# A minibinder against a DUF4354 domain-containing protein

An isoleucine on an accessible β-strand marks the middle of this site on a DUF4354 domain-containing protein from Enterobacterales. All structures and outcomes here are computed, and none has been tested at the bench.

Target sequence: MKMSYVICSALLALTTISAHASPVKTPDLRIDAFKKEQGALAQRGELLYEVVFDVNVANLQNEDFKMPKSCFILSDEKGNKVVSSGISANLLMHYGGLDSKEGIVMFTSKDKNIYDMSLVRWSSTGCQSNTAKG

Starting 92-residue minibinder: KKLSKKDKLIILQGENLLENLEKIEEQVDEFTPEMDIEELEALYEIIEWYVEQKLKEGNYSEKEKEEIYKEADKIFDKIDKRIEELEEEENQ

This is the structural model for those sequences.
């Protein structure tokens, strides 16, 4: 009854600790994307393959939202991923409550498999590397 | 493949950082007249973040870093100048 009571009381106190204000609210975003173009170009003696997607980003919250430092990630069902190499400035701006913006997102890779990748997601992490995991 | 004005593409990755900054500068010239202060501040932060991350990733000589900082400062000065203009208009 001694240590068991103390432990139970501490567990109840821990639930109240989590009542502190959460970190700044993360915006709820809807991402709709479809491929617009694809191509290849030679750069410094290597072929770079590129795909361009038309992207719509919708702020699903009633509150204004400042787009954080972020990127888009192109992936396929095999787990390959490519970080965006170009983003329309319009997509990186302020969103009013329930606002949406359209633009394009470009992805490039030394691997031609990028042509078969179609899932585009928004991310606030992993934006510094041009990684095609394969 | 031609980009429209609303497509205002910012190049965030590529092998040549200085070349990418020159492209960004051209795009900043084109679209900052239509931005408000909050948008300009967001643009400043994104470009600053991009430059900082690329400098960490690369093995740039001291001379190369000086060139990169000079180009980035041109971009930031243009954005800051536009913000100052808008602040003066608000204070009428």
């Amino acid at each position: 009854m001694k240590m068991s009571y103390v432990i139970c009381s501490a567990l109840l106190a821990l639930t109240t600790i989590s009542a502190h204000a959460s970190p700044v609210k993360t915006p709820d975003l809807r991402i709709d994307a479809f491929k617009k173009e694809q191509g290849a170009l030679a750069q410094r003696g290597e072929l770079l393959y590129e795909v361009v997607f038309d992207v719509n980003v919708a702020n699903l919250q009633n509150e204004d939202f400042k787009m954080p430092k972020s990127c888009f990630i192109l992936s396929d069902e095999k787990g390959n991923k490519v970080v965006s190499s170009g983003i329309s400035a319009n997509l990186l701006m302020h969103y009013g409550g329930l606002d949406s913006k359209e633009g394009i997102v470009m992805f490039t890779s030394k691997d031609k498999n990028i042509y078969d990748m179609s899932l585009v997601r928004w991310s606030s992490t992993g934006c510094q590397s041009n990684t095609a995991k394969g | 493949k031609k980009l429209s004005k609303k497509d205002k593409l910012i190049i965030l990755q590529g092998e040549n950082l200085l070349e990418n900054l020159e492209k960004i500068e051209e795009q900043v010239d084109e679209f900052t007249p239509e931005m408000d202060i909050e948008e300009l501040e967001a643009l400043y932060e994104i470009i600053e973040w991009y430059v900082e991350q690329k400098l960490k990733e690369g093995n740039y000589s001291e001379k190369e870093k000086e060139e990169i900082y000079k180009e980035a400062d041109k971009i930031f000065d243009k954005i800051d100048k536009r913000i100052e203009e808008l602040e003066e208009e608000e204070n009428q």

That isoleucine is the target's Ile87. The binder's first strand pairs with the target's backbone from Ser85 to Ala89, while its second helix lies against target Leu92 and the loops carrying Lys66, Met93 and Cys127. Each step edits the best design so far, called the parent. Edited positions always belong to the binder.

## The paired strands

Step 1 puts lysine in place of Leu9, leucine in place of Gln13 and isoleucine in place of Glu39, and the modelled interaction gets weaker. In the parent, Leu9 rests on target Gly86, Ile87, Ile104 and Met106, Gln13 pairs with target Ser85, and Glu39 meets target Met93. The variant cannot be placed reliably. A charge on that greasy patch is a plausible cause, though untested alone.

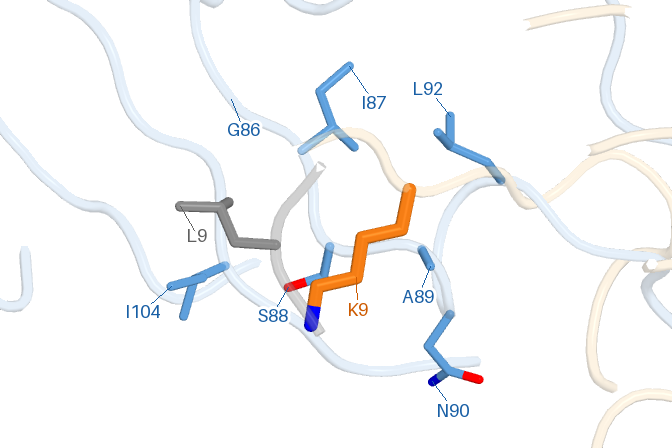
Lysine in place of Leu9, laid onto the parent's pose near target Ile87 and Ile104, with the old side chain gray, the new one orange and target residues blue. Only one of the repeated predictions is pictured each time, with dashes for its possible hydrogen bonds; the discussion ignores those that don't recur across predictions.

Step 2, isoleucine in place of Leu9 and asparagine in place of Gln13, is computed to be unfavorable. Its binding geometry is uncertain. Isoleucine branches closer to the backbone, and the shorter asparagine may miss the hydrogen bond that Gln13, just past the strand, makes to target Ser129's backbone.

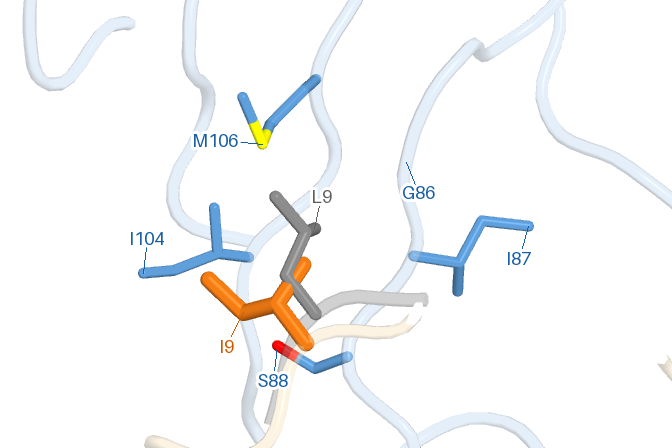
Isoleucine in place of Leu9, beside target Ile87, Ile104 and Met106.

With glutamine in place of Leu9 and threonine in place of Ile10, step 3 weakens the modelled interaction. The parent's Ile10 pairs with target Ile87 and leans on Ala89. No dependable complex emerges, perhaps because two nonpolar strand residues turn polar.

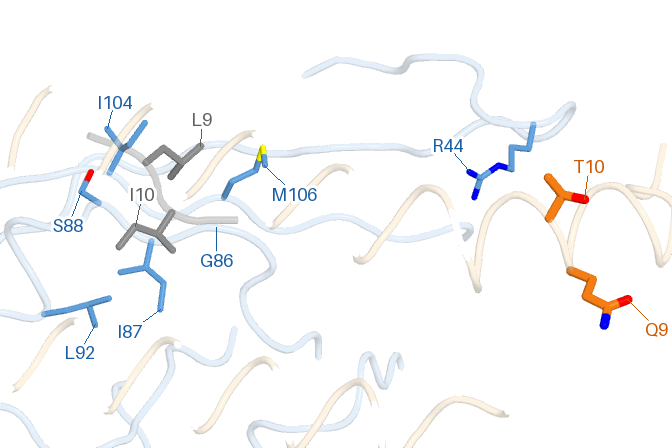
Glutamine in place of Leu9 and threonine in place of Ile10, laid onto the parent's pose near target Ile87, Leu92 and Ile104.

Step 4 tries proline in place of Leu12; the modelled interaction is about unchanged, and the parent stays. Proline has no amide hydrogen, and Leu12's backbone bond to target Ser85 goes, as does its packing on Ile87. The strand slips, so binder Leu9 and Ile11 now pair with target Ala89 and Ile87, which may offset that loss and others at binder Asp7 and Lys8.

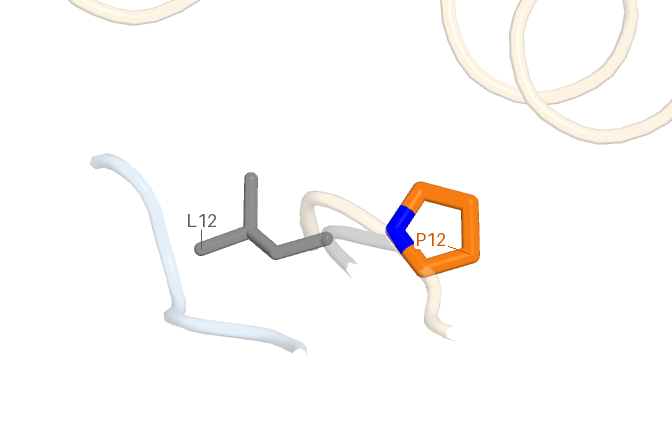
Proline in place of Leu12, with the old binder laid onto the new pose and no target residue close enough to draw.

Isoleucine in place of Leu9 returns in step 5, with phenylalanine in place of Gln13, and predicted binding weakens. Phenylalanine cannot replace glutamine's side-chain bond to target Ser129, but without a trustworthy pose either edit could be responsible.

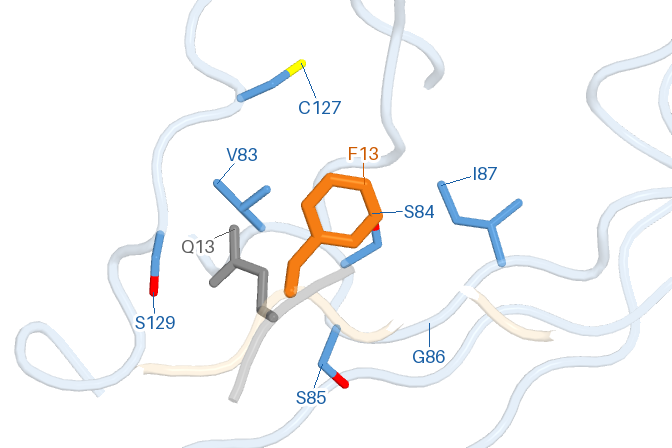
Phenylalanine in place of Gln13, near target Ser85, Ile87 and Ser129.

## The second helix and the neighboring strand

Step 6 sets methionine in place of Glu38, which is computed to be unfavorable. Glu38 sits early in the second helix against target His94, and the variant's position is unresolved. An acid may simply suit that histidine better than a nonpolar chain does.

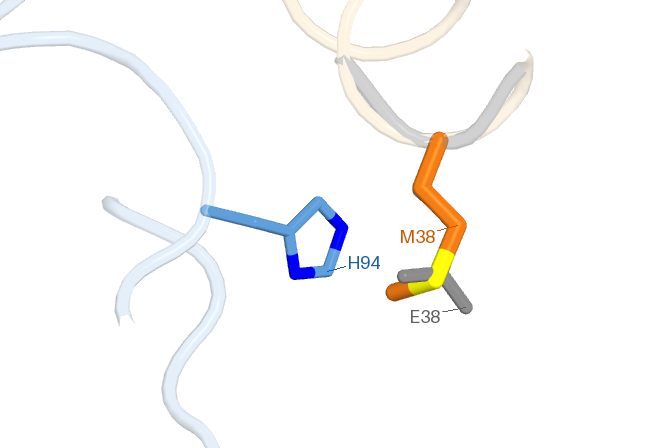
Methionine in place of Glu38, laid onto the parent's pose beside target His94.

Step 7 combines glutamate in place of Gln13, threonine in place of Glu38 and histidine in place of Glu39. The modelled interaction gets weaker. The original residues touch target Ser85, His94 and Met93 respectively, but the new complex is too uncertain to show which contact suffers.

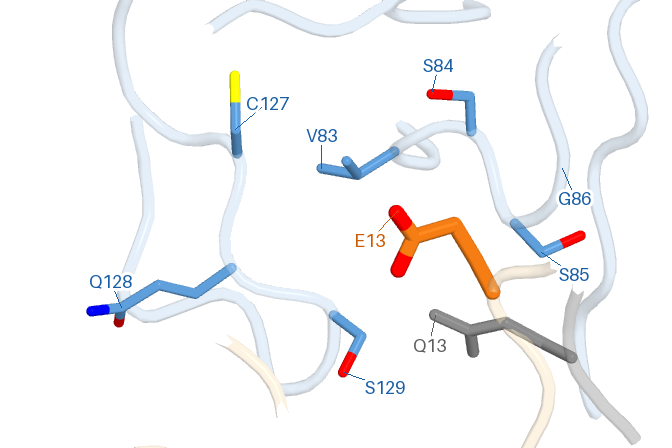
Glutamate in place of Gln13, near target Ser85, Cys127 and Ser129.

Methionine in place of Leu12, step 8, also weakens predicted binding. No reliable pose results. Methionine could in principle keep both the backbone bond to target Ser85 and the packing on Ile87, so the contacts do not explain this.

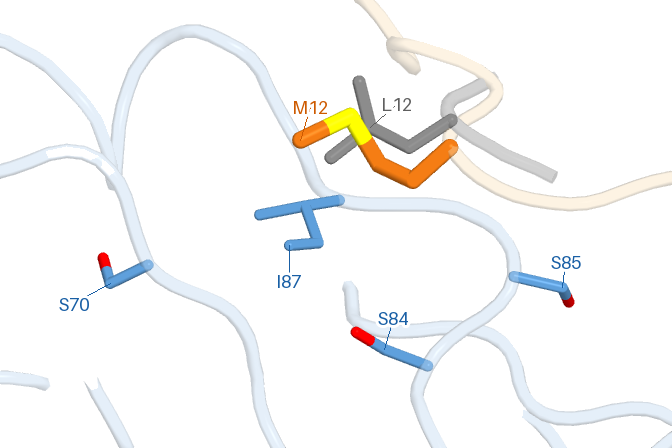
Methionine in place of Leu12, near target Ser70, Ser85 and Ile87.

In step 9, phenylalanine in place of Gln13 joins lysine in place of both Glu45 and Gln53, and the set is computed to be unfavorable. The parent's Glu45 forms a salt bridge with target Lys66, and its Gln53 lies against target Gln128. Reversing the charge at 45 could bring repulsion, although the model is too unsure to show it.

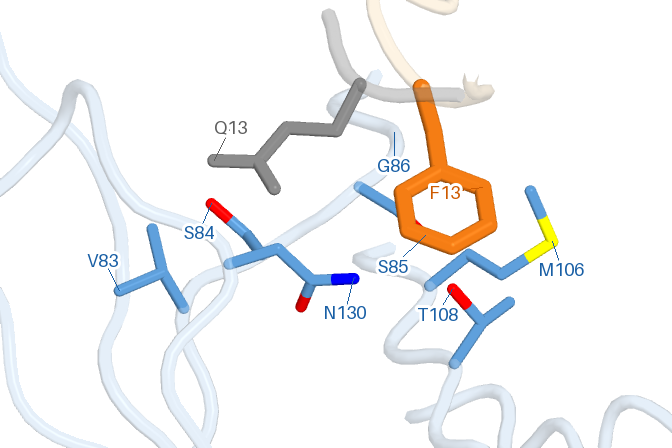
Phenylalanine in place of Gln13, laid onto the parent's pose near target Ser85, Met106 and Asn130.

Step 10 brings phenylalanine in place of Ile10, arginine in place of Ile46 and asparagine in place of Trp49, giving a weaker modelled interaction. In the parent, Ile46 covers target Leu92, and Trp49 spans target Lys69 and Cys127. The variant finds no clear placement, possibly because the helix gives up so much nonpolar surface.

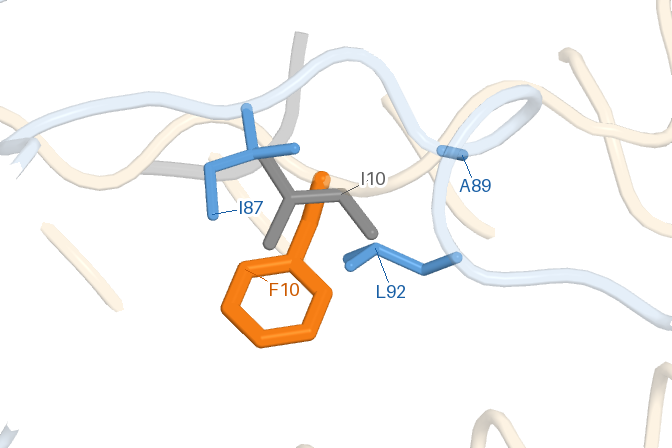
Phenylalanine in place of Ile10, laid onto the parent's pose near target Ile87, Ala89 and Leu92.

Step 11, asparagine in place of Ile10 and glutamine in place of Asn16, is computed to be unfavorable, so the starting design remains the parent. The pose is again doubtful. Binder Asn16 has no lasting target contact, so suspicion falls on position 10, where asparagine is a poorer strand former and a polar neighbor for target Ala89.

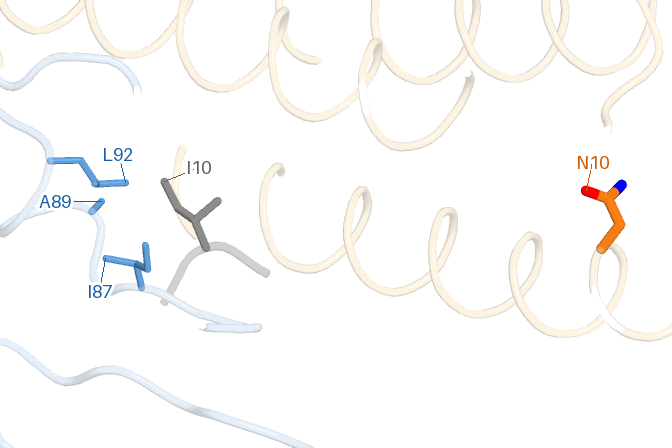
Asparagine in place of Ile10, laid onto the parent's pose near target Ile87, Ala89 and Leu92.

## Around target Cys127 and Ser85

Step 12 puts arginine in place of Tyr44 and leucine in place of Gln53. The modelled interaction gets much stronger, and both edits carry forward. Position 44 has no steady target contact before or after, whereas Leu53 keeps the contact with target Gln128 and adds Cys127. Nonpolar packing there is the likelier explanation, though neither edit is tested alone.

The binder also shifts. Its Trp49 reaches target Ser70, and its Leu9 leaves target Gly86 and Met106 and sits against Ala89.

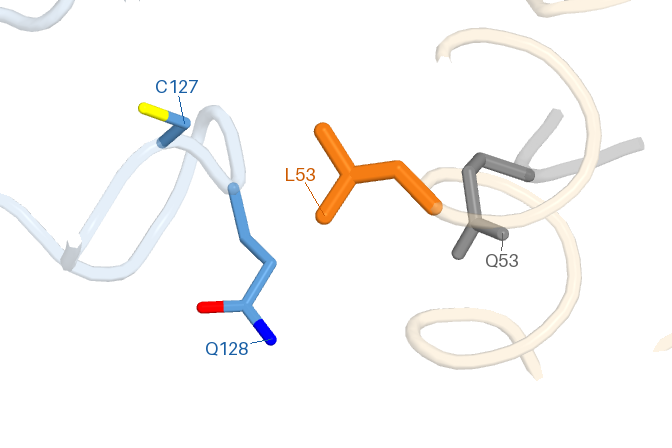
Leucine in place of Gln53, beside target Cys127 and Gln128.

Step 13 repeats proline in place of Leu12 on this new parent, and predicted binding weakens. Both residues only graze target Ser85 and Gly86, but the pose moves and binder Trp49 and Leu53 lose target Cys127. That distant loss seems to outweigh new contacts with target Ser88 and Met93.

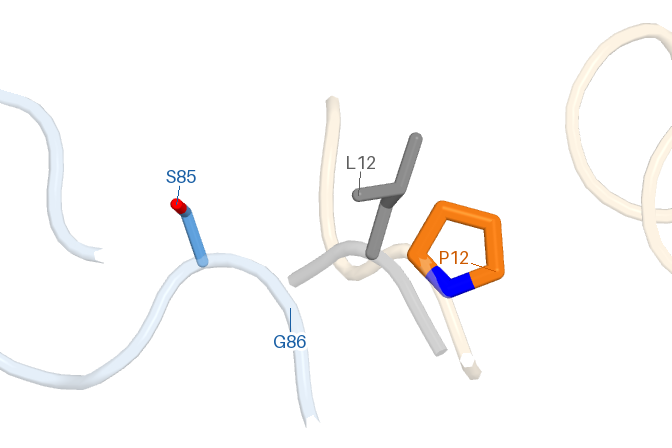
Proline in place of Leu12, beside target Ser85 and Gly86.

Valine in place of Leu9, methionine in place of Ile46 and threonine in place of Glu57 make up step 14, computed to be strongly unfavorable. In a shifted pose, Val9 returns to the target's Ile104 and Met106 patch, and Met46 still covers target Leu92. Thr57 keeps target Gln128 but lacks glutamate's hydrogen bond to the Ser129 backbone. The lost bond and the displaced strand may both contribute.

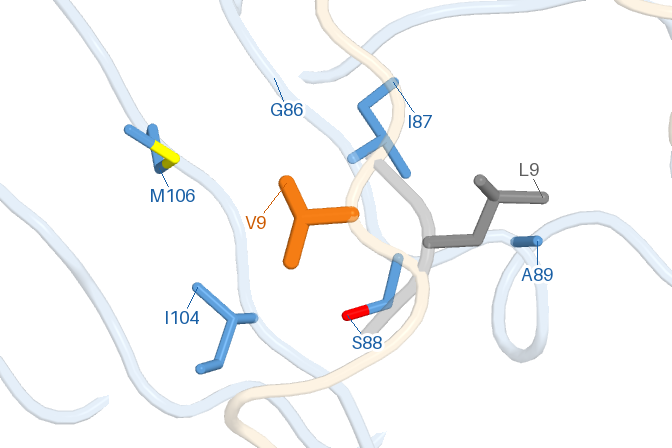
Valine in place of Leu9, near target Ile87, Ala89, Ile104 and Met106.

Step 15 has methionine in place of Gln13; the modelled interaction gets stronger, and this becomes the parent. Since step 12, Gln13 has merely rested against target Ser85. With Met13 the pose adjusts, restoring the backbone bond to Ser85 and adding packing on target Ile87. A flexible, unbranched nonpolar chain appears to suit this spot.

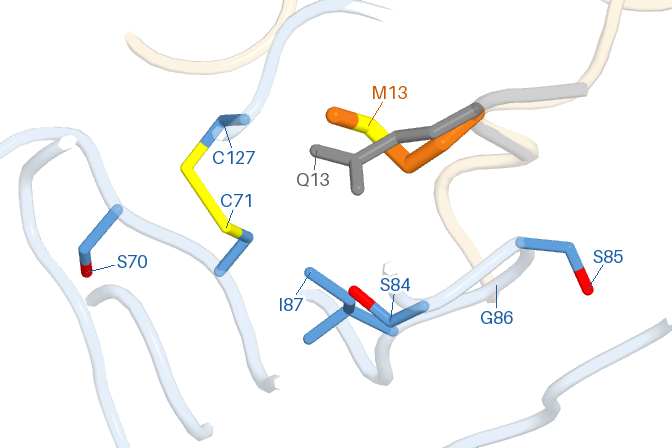
Methionine in place of Gln13, near target Ser85, Ile87 and Cys127.

With leucine in place of Glu39 and threonine in place of Glu57, step 16 makes the modelled interaction much weaker. Leu39 still meets target Met93, but Thr57 loses the hydrogen bonds to target Ser129 and scarcely reaches Gln128. As the binder moves, its Leu53 leaves target Cys127 and its Glu45 loses a salt bridge to target Lys69. Threonine may be too short, though it never appears alone.

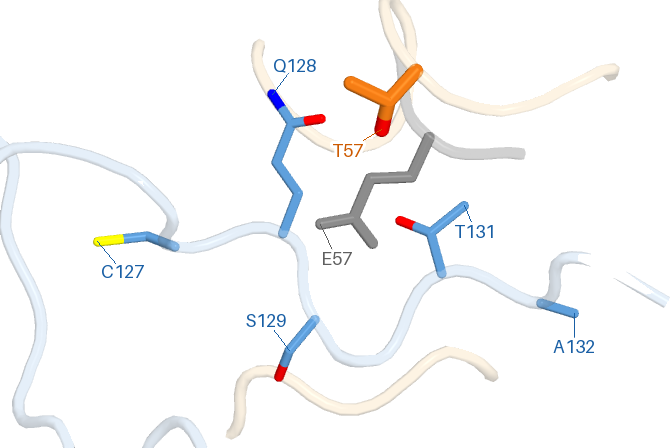
Threonine in place of Glu57, near target Cys127, Gln128 and Ser129.

## From target His94 to the strand edge

Step 17 uses leucine in place of both Met13 and Glu38, plus glutamine in place of Glu45, and predicted binding falls sharply. In the altered pose, Leu13 holds target Ser85 but misses Ile87, and Leu38 loses an already faint contact with target His94. Neutral Gln45 gives up the salt bridges to target Lys66 and Lys69. Any of these losses could matter.

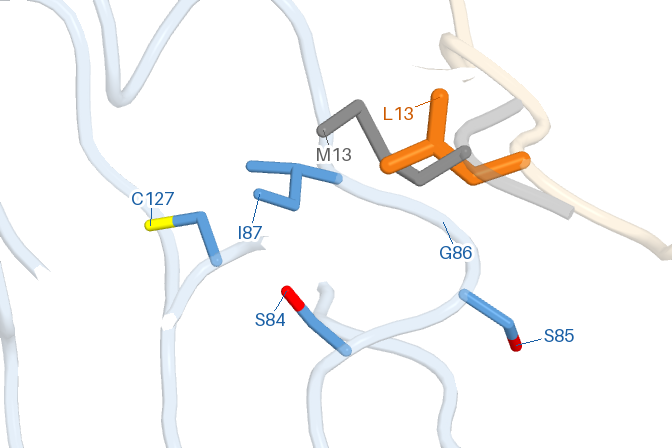
Leucine in place of Met13, near target Ser85, Ile87 and Cys127.

Phenylalanine in place of Ala42, step 18, is computed to be strongly unfavorable. This helix alanine touches target Met93, and the ring adds Lys66 and His94, while binder Asp7 loses a backbone hydrogen bond to target Ser88. The contacts do not readily explain so large a drop; crowding is one possibility.

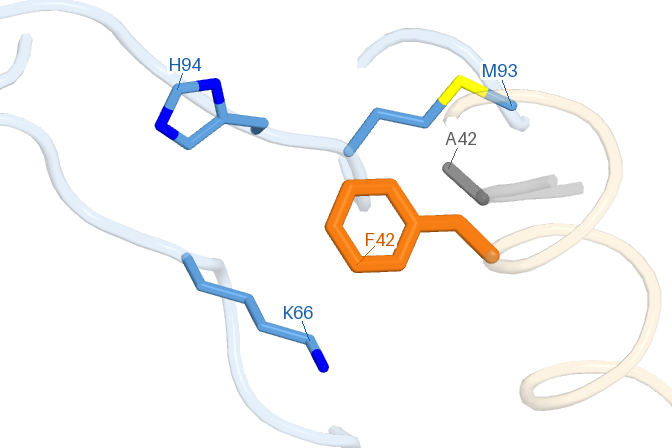
Phenylalanine in place of Ala42, beside target Lys66, Met93 and His94.

Step 19 combines methionine in place of Leu9, proline in place of Leu12 and aspartate in place of Asn20. The modelled interaction gets stronger, and all three are kept. Met9 retains the backbone bond to target Ala89 and now packs against it too. Pro12 skims target Ser85 and Gly86 just as leucine does, and position 20, in the first helix, stays clear of the target. Binder Leu3 and Asp7 lose some contacts. The added packing may help, but no single edit can take the credit.

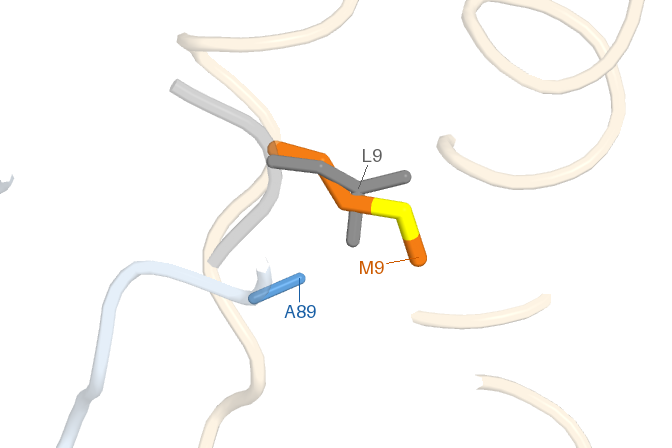
Methionine in place of Leu9, beside target Ala89.

## The whole interface

The best design comes from step 19 and is predicted to bind much more strongly than the start. It carries Met9, Pro12, Met13, Asp20, Arg44 and Leu53.

Final sequence: KKLSKKDKMIIPMGENLLEDLEKIEEQVDEFTPEMDIEELEALREIIEWYVELKLKEGNYSEKEKEEIYKEADKIFDKIDKRIEELEEEENQ

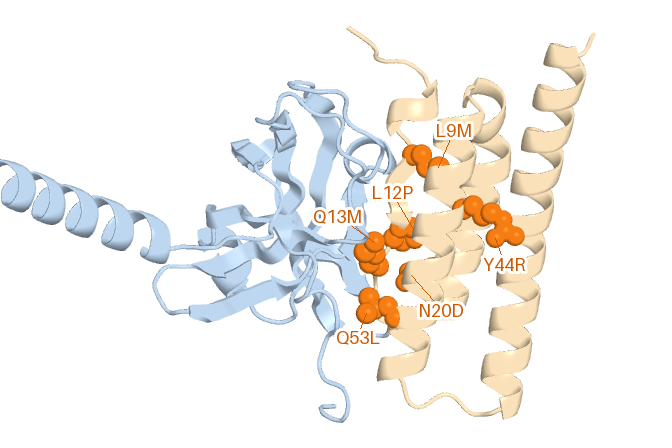
The whole final complex, with the target pale blue, the binder pale orange and side chains that differ from the start as orange spheres.

The predictions favor a binder that pairs with the target's strand and covers it with nonpolar side chains. Binder Met9, Ile11 and Met13 make backbone bonds to target Ala89, Ile87 and Ser85, while binder Ile10 occupies the patch by target Ile104. Methionine at 13 is the only gain traced to a single edit.

On the helix, they favor hydrophobic residues in the middle: Ile46 against target Leu92, and Trp49 and Leu53 around target Cys127. Glutamates supply the polar contacts, with binder Glu38 at target His94, Glu45 at target Lys66 and Glu57 at target Ser129.

Single edits argue against phenylalanine at binder position 42 and methionine at 12 or 38. Combined edits suggest, less firmly, avoiding polar residues at 9, 10, 46 and 49, loss of the negative charge at 45, and a short side chain at 57. Proline at 12 appears in neutral, weaker and stronger predictions, so it needs judging afresh in each design.